# Changing a Minibinder Against a Bacteroides Peptidase, One Residue at a Time

The target is an S24/S26 family peptidase from Bacteroides; the sequence shown may be only one domain of it.

Target sequence: MTERVILSNDLLLSEVALMLSEGCTVTLLAKGSSMFPFIIGGCDRVVLQKTDCIQVGDIVLAYLTGRSYVLHRIYRIADDDIILMGDGNVSEIERCRRENICGKVLRIMHSGKHIECSSLKERCKVRIWMALLPFRKYILGVCRYWYK

Starting binder, a minibinder of 92 residues: QKHKILRFDFGGPFIVEAEGENARKMLARLLQSGILLNQLEKGWKPFKSKEDKEKFKKAAKKYAETKDEDALDEAFKLAEESDFLSPEESSQ

Every structure and every outcome below was computed; nothing here was measured in a laboratory.

## 1. G12E

Gly12 sat in a binder loop, where its backbone hydrogen-bonded to the target's Lys31. The change gave this bare position a long, negatively charged side chain.

The modelled interaction got weaker, so the starting design remained the running best. The backbone of Glu12 now hydrogen-bonded to the target's Asn9 instead of Lys31. The likely reason is that the loop had little room for a side chain here, even one whose charge should suit a nearby lysine.

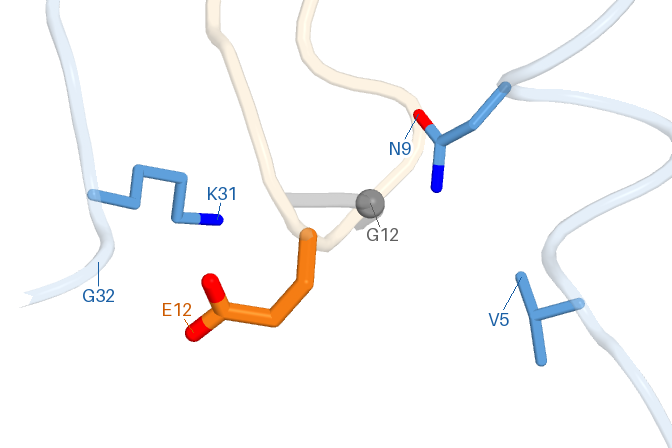
Close-up of G12E, with the old side chain in gray, the new one in orange and the target's Val5, Asn9, Lys31 and Gly32 in blue. The close-ups each come from a single predicted structure, whose polar contacts are dashed; a bond that most other predictions lack is treated as absent in the text.

## 2. F10P

Phe10, in the same binder loop, rested its aromatic ring against the target's Leu12. The change replaced that ring with the small, rigid side chain of proline.

The modelled interaction became much weaker, and the running best stood. Pro10 made no lasting contact with the target. Elsewhere, Phe14 of the binder lost its contact with the target's Ala30, and the hydrogen bond from Gln39 to the target's Ser8 disappeared. Losing a large hydrophobic side chain beside a leucine probably accounts for part of the drop.

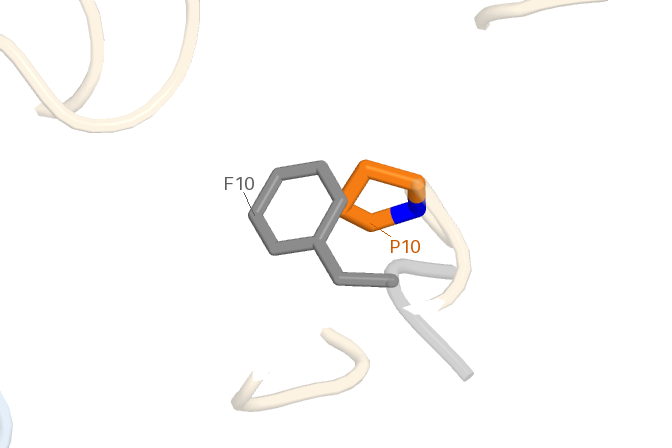
Close-up of F10P, with the old binder laid onto the new pose; no target residue is close enough to be drawn.

## 3. G12A

This variant returned to Gly12, whose backbone bonded to the target's Lys31 in the running best. Alanine adds just one methyl group, a far smaller change than the glutamate tried earlier.

The modelled interaction fell sharply, and glycine was kept. The model did not settle on a trustworthy arrangement for this variant, so its contacts cannot be read. Together with G12E, the result suggests that even a small side chain is unwelcome at this position.

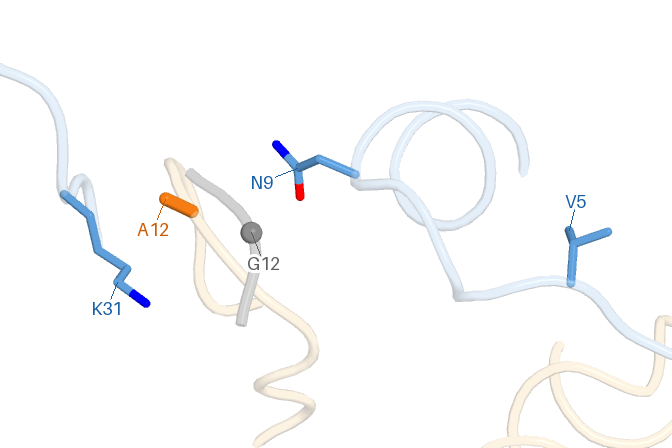
Close-up of G12A, with the target's Val5, Asn9 and Lys31.

## 4. K25P

Lys25 lay in the binder's first helix, at the margin of the interface, with only slight contact to the target's Met19 and Cys24. The change removed its positive charge and put a proline, usually a poor helix former, within the helix.

The modelled interaction was essentially unchanged, so the running best stayed as it was. Pro25 made no lasting contact. Met26 lost its contact with the target's Val16 and Arg29 lost Leu18, while Glu17 gained a contact with Thr27. A side chain that contributed so little was probably easy to lose.

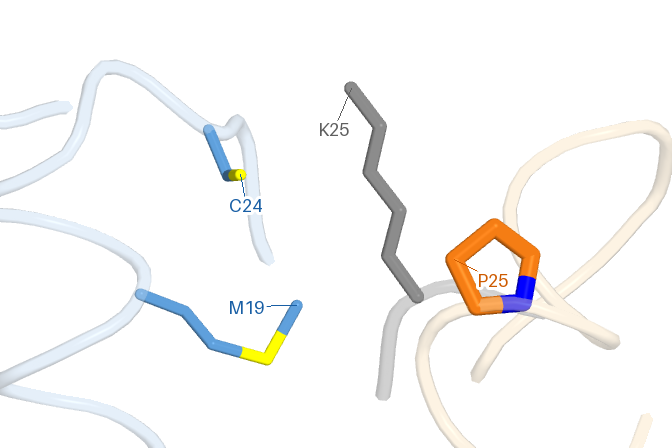
Close-up of K25P, with the target's Met19 and Cys24.

## 5. M26L

Met26, next along that helix, touched the target's Val16 and Met19. The change kept the position hydrophobic but exchanged a long, flexible side chain for a more compact, branched one.

The modelled interaction got stronger, and M26L was carried forward into the running best. Leu26 kept Met19 but not Val16. Nearby, the binder's Pro13 gained a contact with the target's Met1, and Phe14 gained Tyr69 and Val70, while Arg29 lost Leu18. Leucine's compact shape may simply suit this hydrophobic spot better, though the shifts elsewhere could also have contributed.

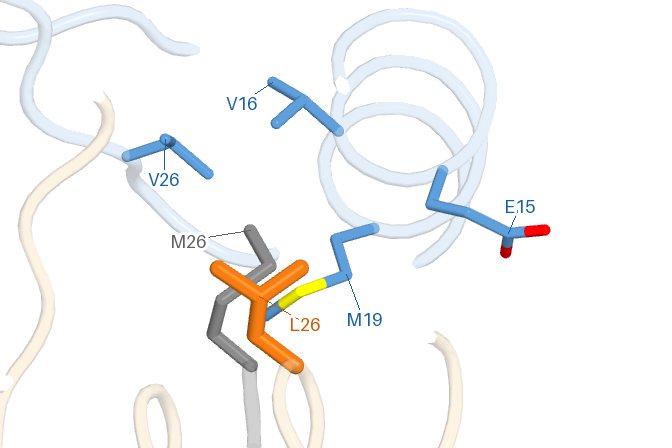
Close-up of M26L, with the target's Glu15, Val16, Met19 and Val26.

## 6. A18L

Ala18 stood in the binder's second strand and had no lasting contact with the target. Leucine offered a much larger hydrophobic side chain at the same place.

The modelled interaction held level, and the change was not kept. Leu18 did reach the target's Val26, a sensible hydrophobic pairing. One added contact at this position was evidently not enough to shift the prediction.

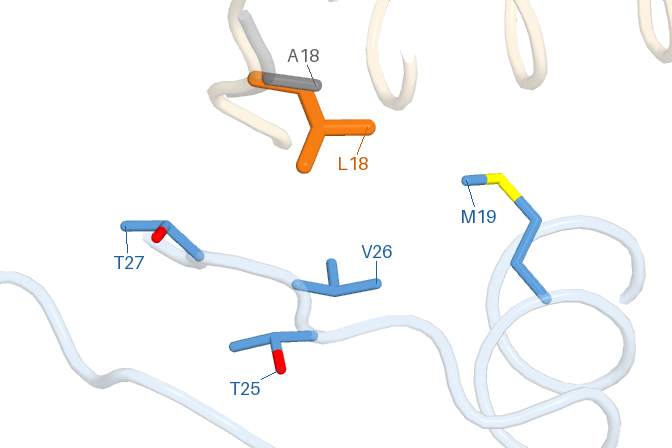
Close-up of A18L, with the target's Met19, Thr25, Val26 and Thr27.

## 7. G11N

Gly11, in the binder loop just before Gly12, only grazed the target's Val5 and Lys31. Asparagine introduced a polar side chain.

There was no real difference in the modelled interaction, and the running best kept its glycine. Asn11 settled against Val5, but Pro13 lost the target's Met1 and Arg29 lost its packing against Glu15. A polar side chain gains little from a valine, which may be why the new contact brought no benefit.

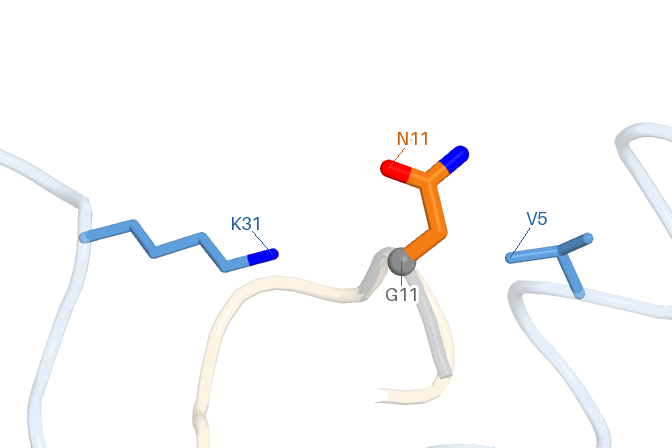
Close-up of G11N, with the target's Val5 and Lys31.

## 8. R29N

Arg29, on the binder's first helix, formed salt bridges with the target's Glu15 and Glu22 and also lay against Glu15 and Met19. Asparagine is shorter and carries no charge.

The modelled interaction stayed about the same, and arginine remained in the running best. Asn29 made only light contact with Glu15, Leu18 and Met19, and Phe14 lost Tyr69 and Val70. Meanwhile, the binder's Lys25 formed a salt bridge with Glu22. That replacement positive charge may have offset part of the loss.

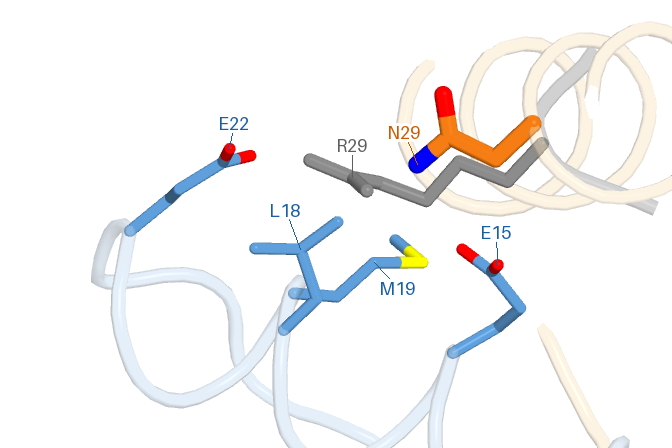
Close-up of R29N, with the target's Glu15, Leu18, Met19 and Glu22.

## 9. F10Y

Phe10 still rested on the target's Leu12 in the running best. Tyrosine kept the aromatic ring and added a polar hydroxyl group.

The modelled interaction weakened, and phenylalanine stayed. Tyr10 held on to Leu12 and also met the target's Leu7. Phe14 gained Leu61 but lost Tyr69, Pro13 lost Met1, and the bond from Gln39 to Ser8 was gone. The added hydroxyl may be poorly suited to these leucines.

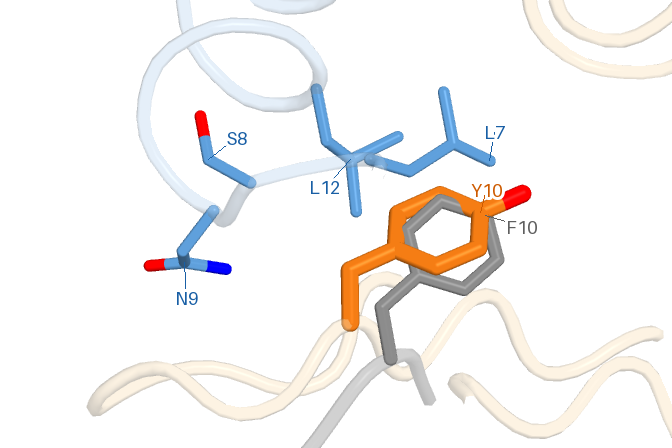
Close-up of F10Y, with the target's Leu7, Ser8, Asn9 and Leu12.

## 10. F10D

The same phenylalanine, with its contact to the target's Leu12, was next replaced by aspartate, which is smaller, negatively charged and not aromatic.

Again the modelled interaction got weaker, and the running best did not change. Asp10 touched Leu7, Asn9 and Leu12, and its side chain hydrogen-bonded to the backbone of Asn9. Ile35 gained Leu7, while Phe14 lost its backbone bond to Asn9 and its contact with Tyr69, and Pro13 lost Met1. A charged group beside leucines is a likely cost, one that the new hydrogen bond did not repay.

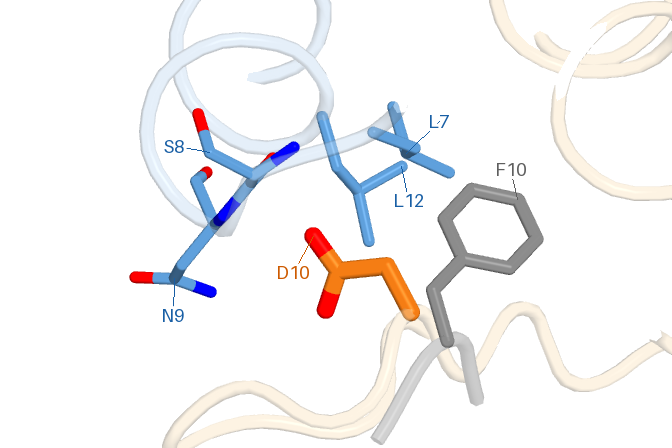
Close-up of F10D, with the target's Leu7, Ser8, Asn9 and Leu12.

## 11. P87A

Pro87 belonged to the binder's fifth helix and had no lasting contact with the target. The change to alanine therefore fell outside the working interface.

The modelled interaction was much as before, and proline was retained. Ala87 made no lasting contact either. A few contacts disappeared elsewhere: Pro13 with Met1, Asn22 with Met19, and Arg29's packing against Glu15. The contacts do not show how a change at this position would have caused those losses.

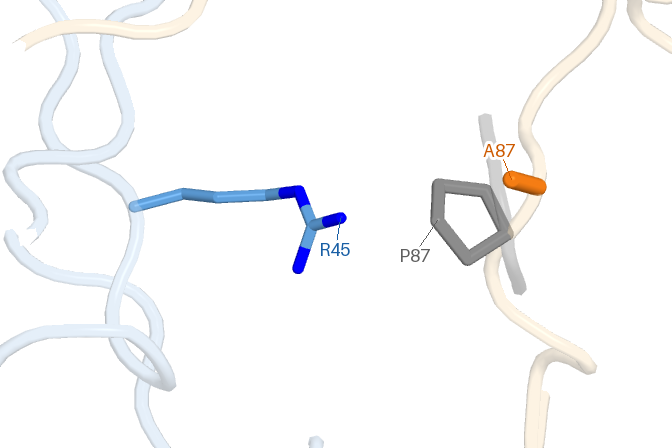
Close-up of P87A, with the target's Arg45.

## 12. L30G

Leu30, on the binder's first helix, lay against the target's Leu12 and Glu15. Glycine removed the side chain altogether.

The modelled interaction became weaker, and leucine was kept. Gly30 had no lasting contact with the target. The simplest inference is that the hydrophobic contact with Leu12 was worth having.

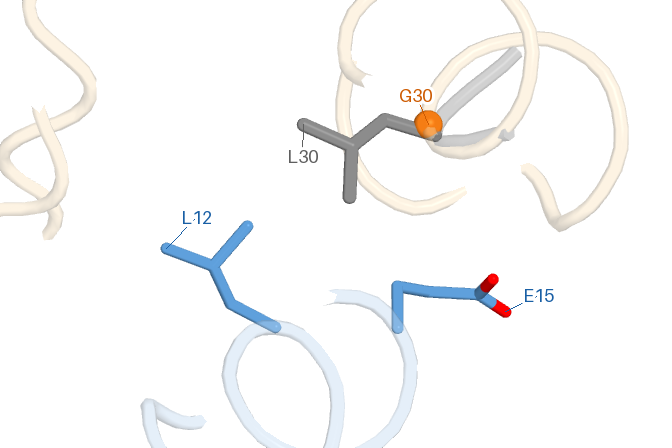
Close-up of L30G, with the target's Leu12 and Glu15.

## 13. F14V

Phe14, in the binder's second strand, touched the target's Leu13, Leu28, Ala30, Tyr69, Val70 and Leu71, and its backbone hydrogen-bonded to Asn9. Valine is also hydrophobic, but much smaller.

The modelled interaction barely moved, and phenylalanine stayed in the running best. Val14 kept only Leu28. Phe8 lost Leu12, Pro13 lost Met1, and Asn22 exchanged its contact with Met19 for a hydrogen bond to Thr25. So many lost contacts would suggest a weaker result, and the contacts do not explain why none was predicted.

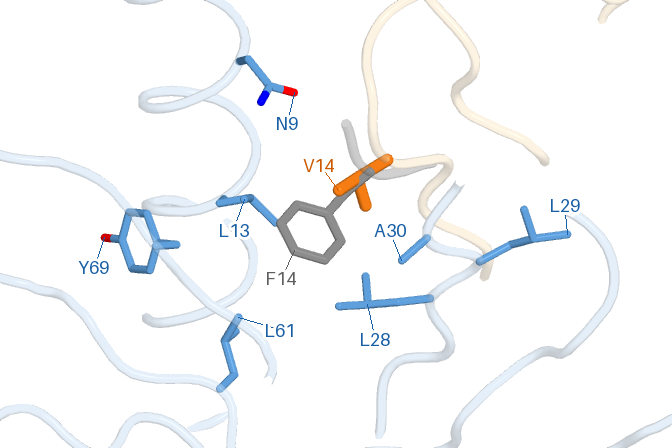
Close-up of F14V, with the target's Asn9, Leu13, Leu28, Leu29, Ala30, Leu61 and Tyr69.

## 14. K42N

Lys42 sat in a binder loop against the target's Arg4, placing two positive charges close together. Asparagine is shorter, polar and uncharged.

The modelled interaction got stronger, and K42N joined M26L in the running best. Asn42 made only faint contact with Arg4, and the hydrogen bond from Gln39 to Ser8 was lost. Relief from the repulsion between like charges is the likely reason.

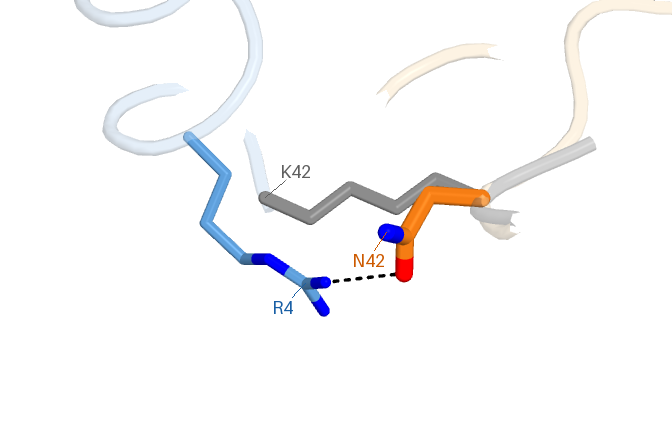
Close-up of K42N, with the target's Arg4.

## 15. I35V

Ile35, on the binder's second helix, lay against the target's Leu11. Valine has the same branched, hydrophobic character with one carbon fewer.

The modelled interaction was practically unaltered, and isoleucine was kept. Val35 still met Leu11, and Gln39 gained a contact with Ser8. The two side chains are probably similar enough to do the same job here.

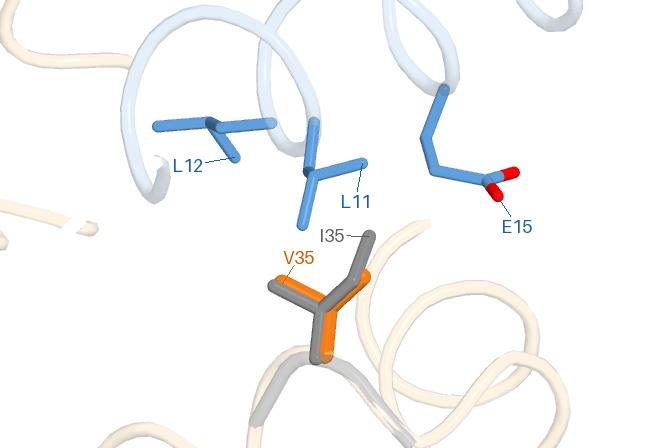
Close-up of I35V, with the target's Leu11, Leu12 and Glu15.

## 16. W44Y

Trp44 was in a binder loop, without lasting contact to the target. Tyrosine is also aromatic, but smaller and with a hydroxyl group.

The modelled interaction got weaker, so tryptophan stayed. Tyr44 had no lasting contact either. Asn22 gained a hydrogen bond to Thr25, and the binder's Arg7 was no longer close to the similarly charged Arg45 of the target. Neither shift would be expected to do harm, so the contacts leave this result unexplained.

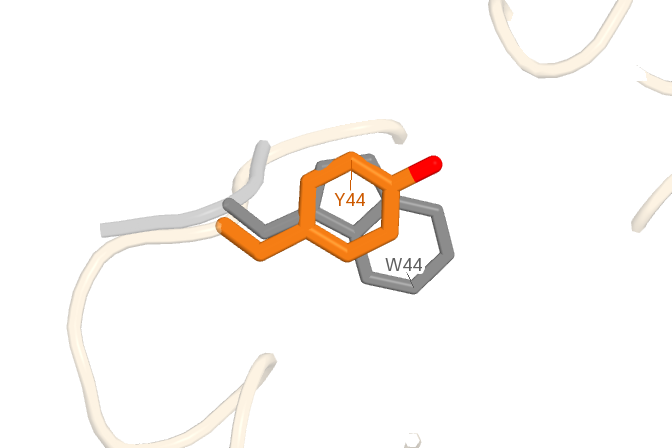
Close-up of W44Y; no target residue is close enough to be drawn.

## 17. P13E

Pro13, in the binder loop, touched the target's Asn9 and shared a backbone-to-backbone hydrogen bond with Lys31. Glutamate brought a longer, negatively charged side chain.

The modelled interaction came out about even, and proline remained. Glu13 preserved the backbone bond to Lys31, and its side chain added a hydrogen bond to the backbone of Gly32. The contact with Asn9 was lost, as was Phe14's backbone bond to that residue. The new bond may have made up for what was lost.

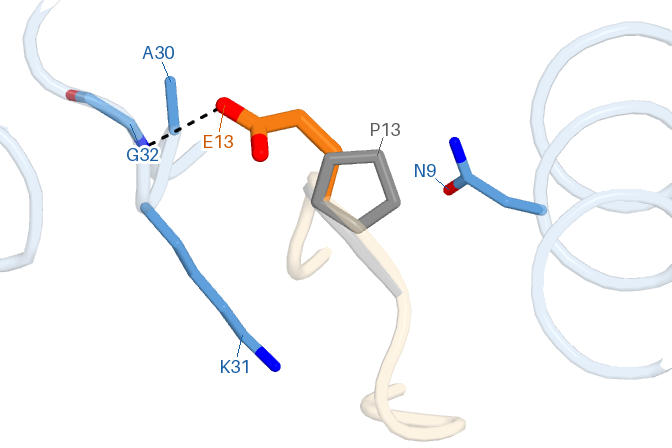
Close-up of P13E, with the target's Asn9, Ala30, Lys31 and Gly32.

## 18. L26F

Leu26, carried forward from the earlier change, touched the target's Met19. Phenylalanine gave the position a larger, aromatic side chain.

The modelled interaction weakened, and leucine was retained. Phe26 actually touched more of the target: Leu12, Glu15, Val16 and Met19. Lys25 gained Met19 as well, but Phe8 lost Leu12 and Phe14 lost its backbone bond to Asn9. The bulkier ring may have fitted at its neighbors' expense.

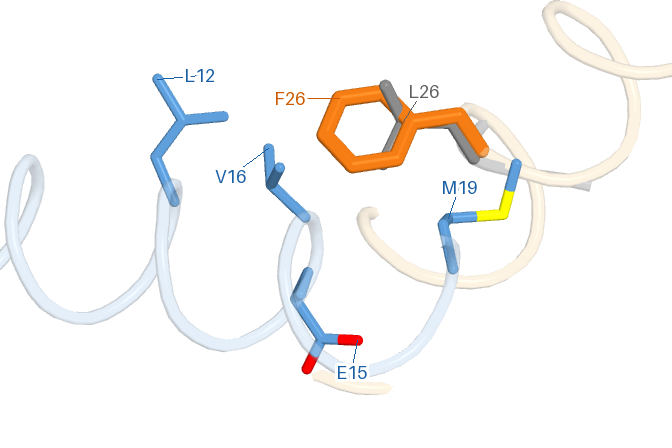
Close-up of L26F, with the target's Leu12, Glu15, Val16 and Met19.

## 19. P13A

Pro13 still had its contact with the target's Asn9 and its backbone bond to Lys31. Alanine is smaller and, unlike glutamate, has nothing to hydrogen-bond with in its side chain.

The modelled interaction got weaker, and proline stayed. Ala13 kept the backbone bond to Lys31 but lost Asn9, while Gln39 regained its hydrogen bond to Ser8. Unlike Glu13, Ala13 made no new contact to replace the lost one, which may explain the difference between the two variants.

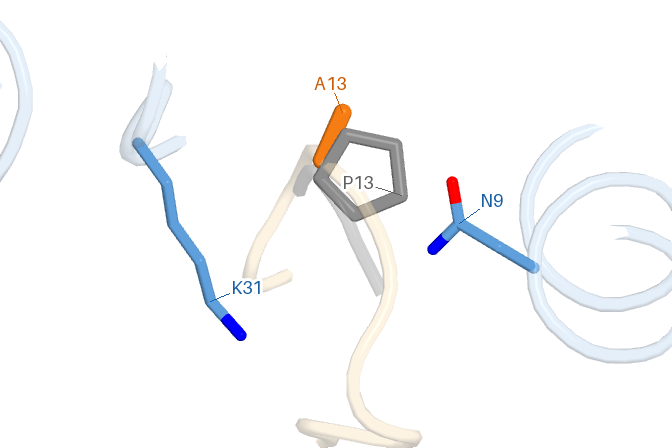
Close-up of P13A, with the target's Asn9 and Lys31.

## The best design

The best design combined M26L and K42N, and its modelled interaction was stronger than that of the starting binder.

Final binder sequence: QKHKILRFDFGGPFIVEAEGENARKLLARLLQSGILLNQLENGWKPFKSKEDKEKFKKAAKKYAETKDEDALDEAFKLAEESDFLSPEESSQ

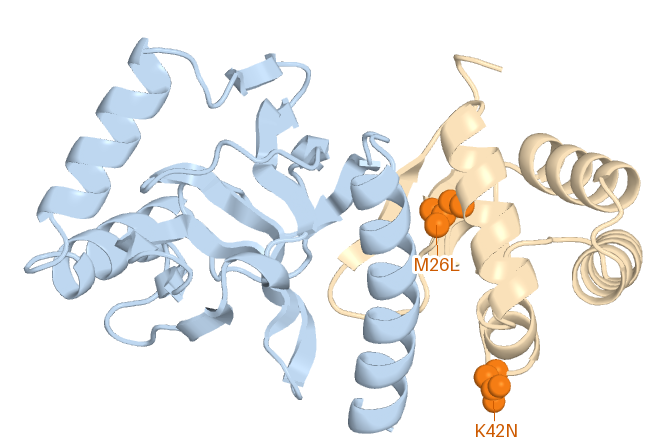
The whole final complex, with the target in pale blue, the binder in pale orange and the side chains that differ from the start as orange spheres.

## What this target wants from a binder

The predictions favor a binder loop that keeps glycine at position 12, since both side chains tried there weakened the modelled interaction. At position 10 they favor phenylalanine beside the target's Leu12; proline, tyrosine and aspartate all did worse, even when they touched more residues. Position 13 tolerated proline or glutamate, but not alanine.

On the first helix, position 26 favored leucine over both methionine and phenylalanine, and position 30 needed more than glycine, with leucine the side chain that worked. At position 35, isoleucine and valine served equally well against Leu11.

Charge calls for more caution. Near the target's Arg4, an uncharged asparagine was favored over lysine, so a positive charge is best avoided there. Arg29 faces Glu15 and Glu22, yet losing it cost little, perhaps because Lys25 could step in. Asp9 and Glu17 pair with the target's Lys31 and Arg45, but neither was changed, so their value is only inferred.

Contact counts alone are a poor guide. Phe14 touched much of the target, yet valine did about as well, while Trp44 touched nothing and still did better than tyrosine. The predictions favor compact hydrophobic side chains against the target's leucines and Met19, a bare glycine in the tight loop, and no like charges facing each other.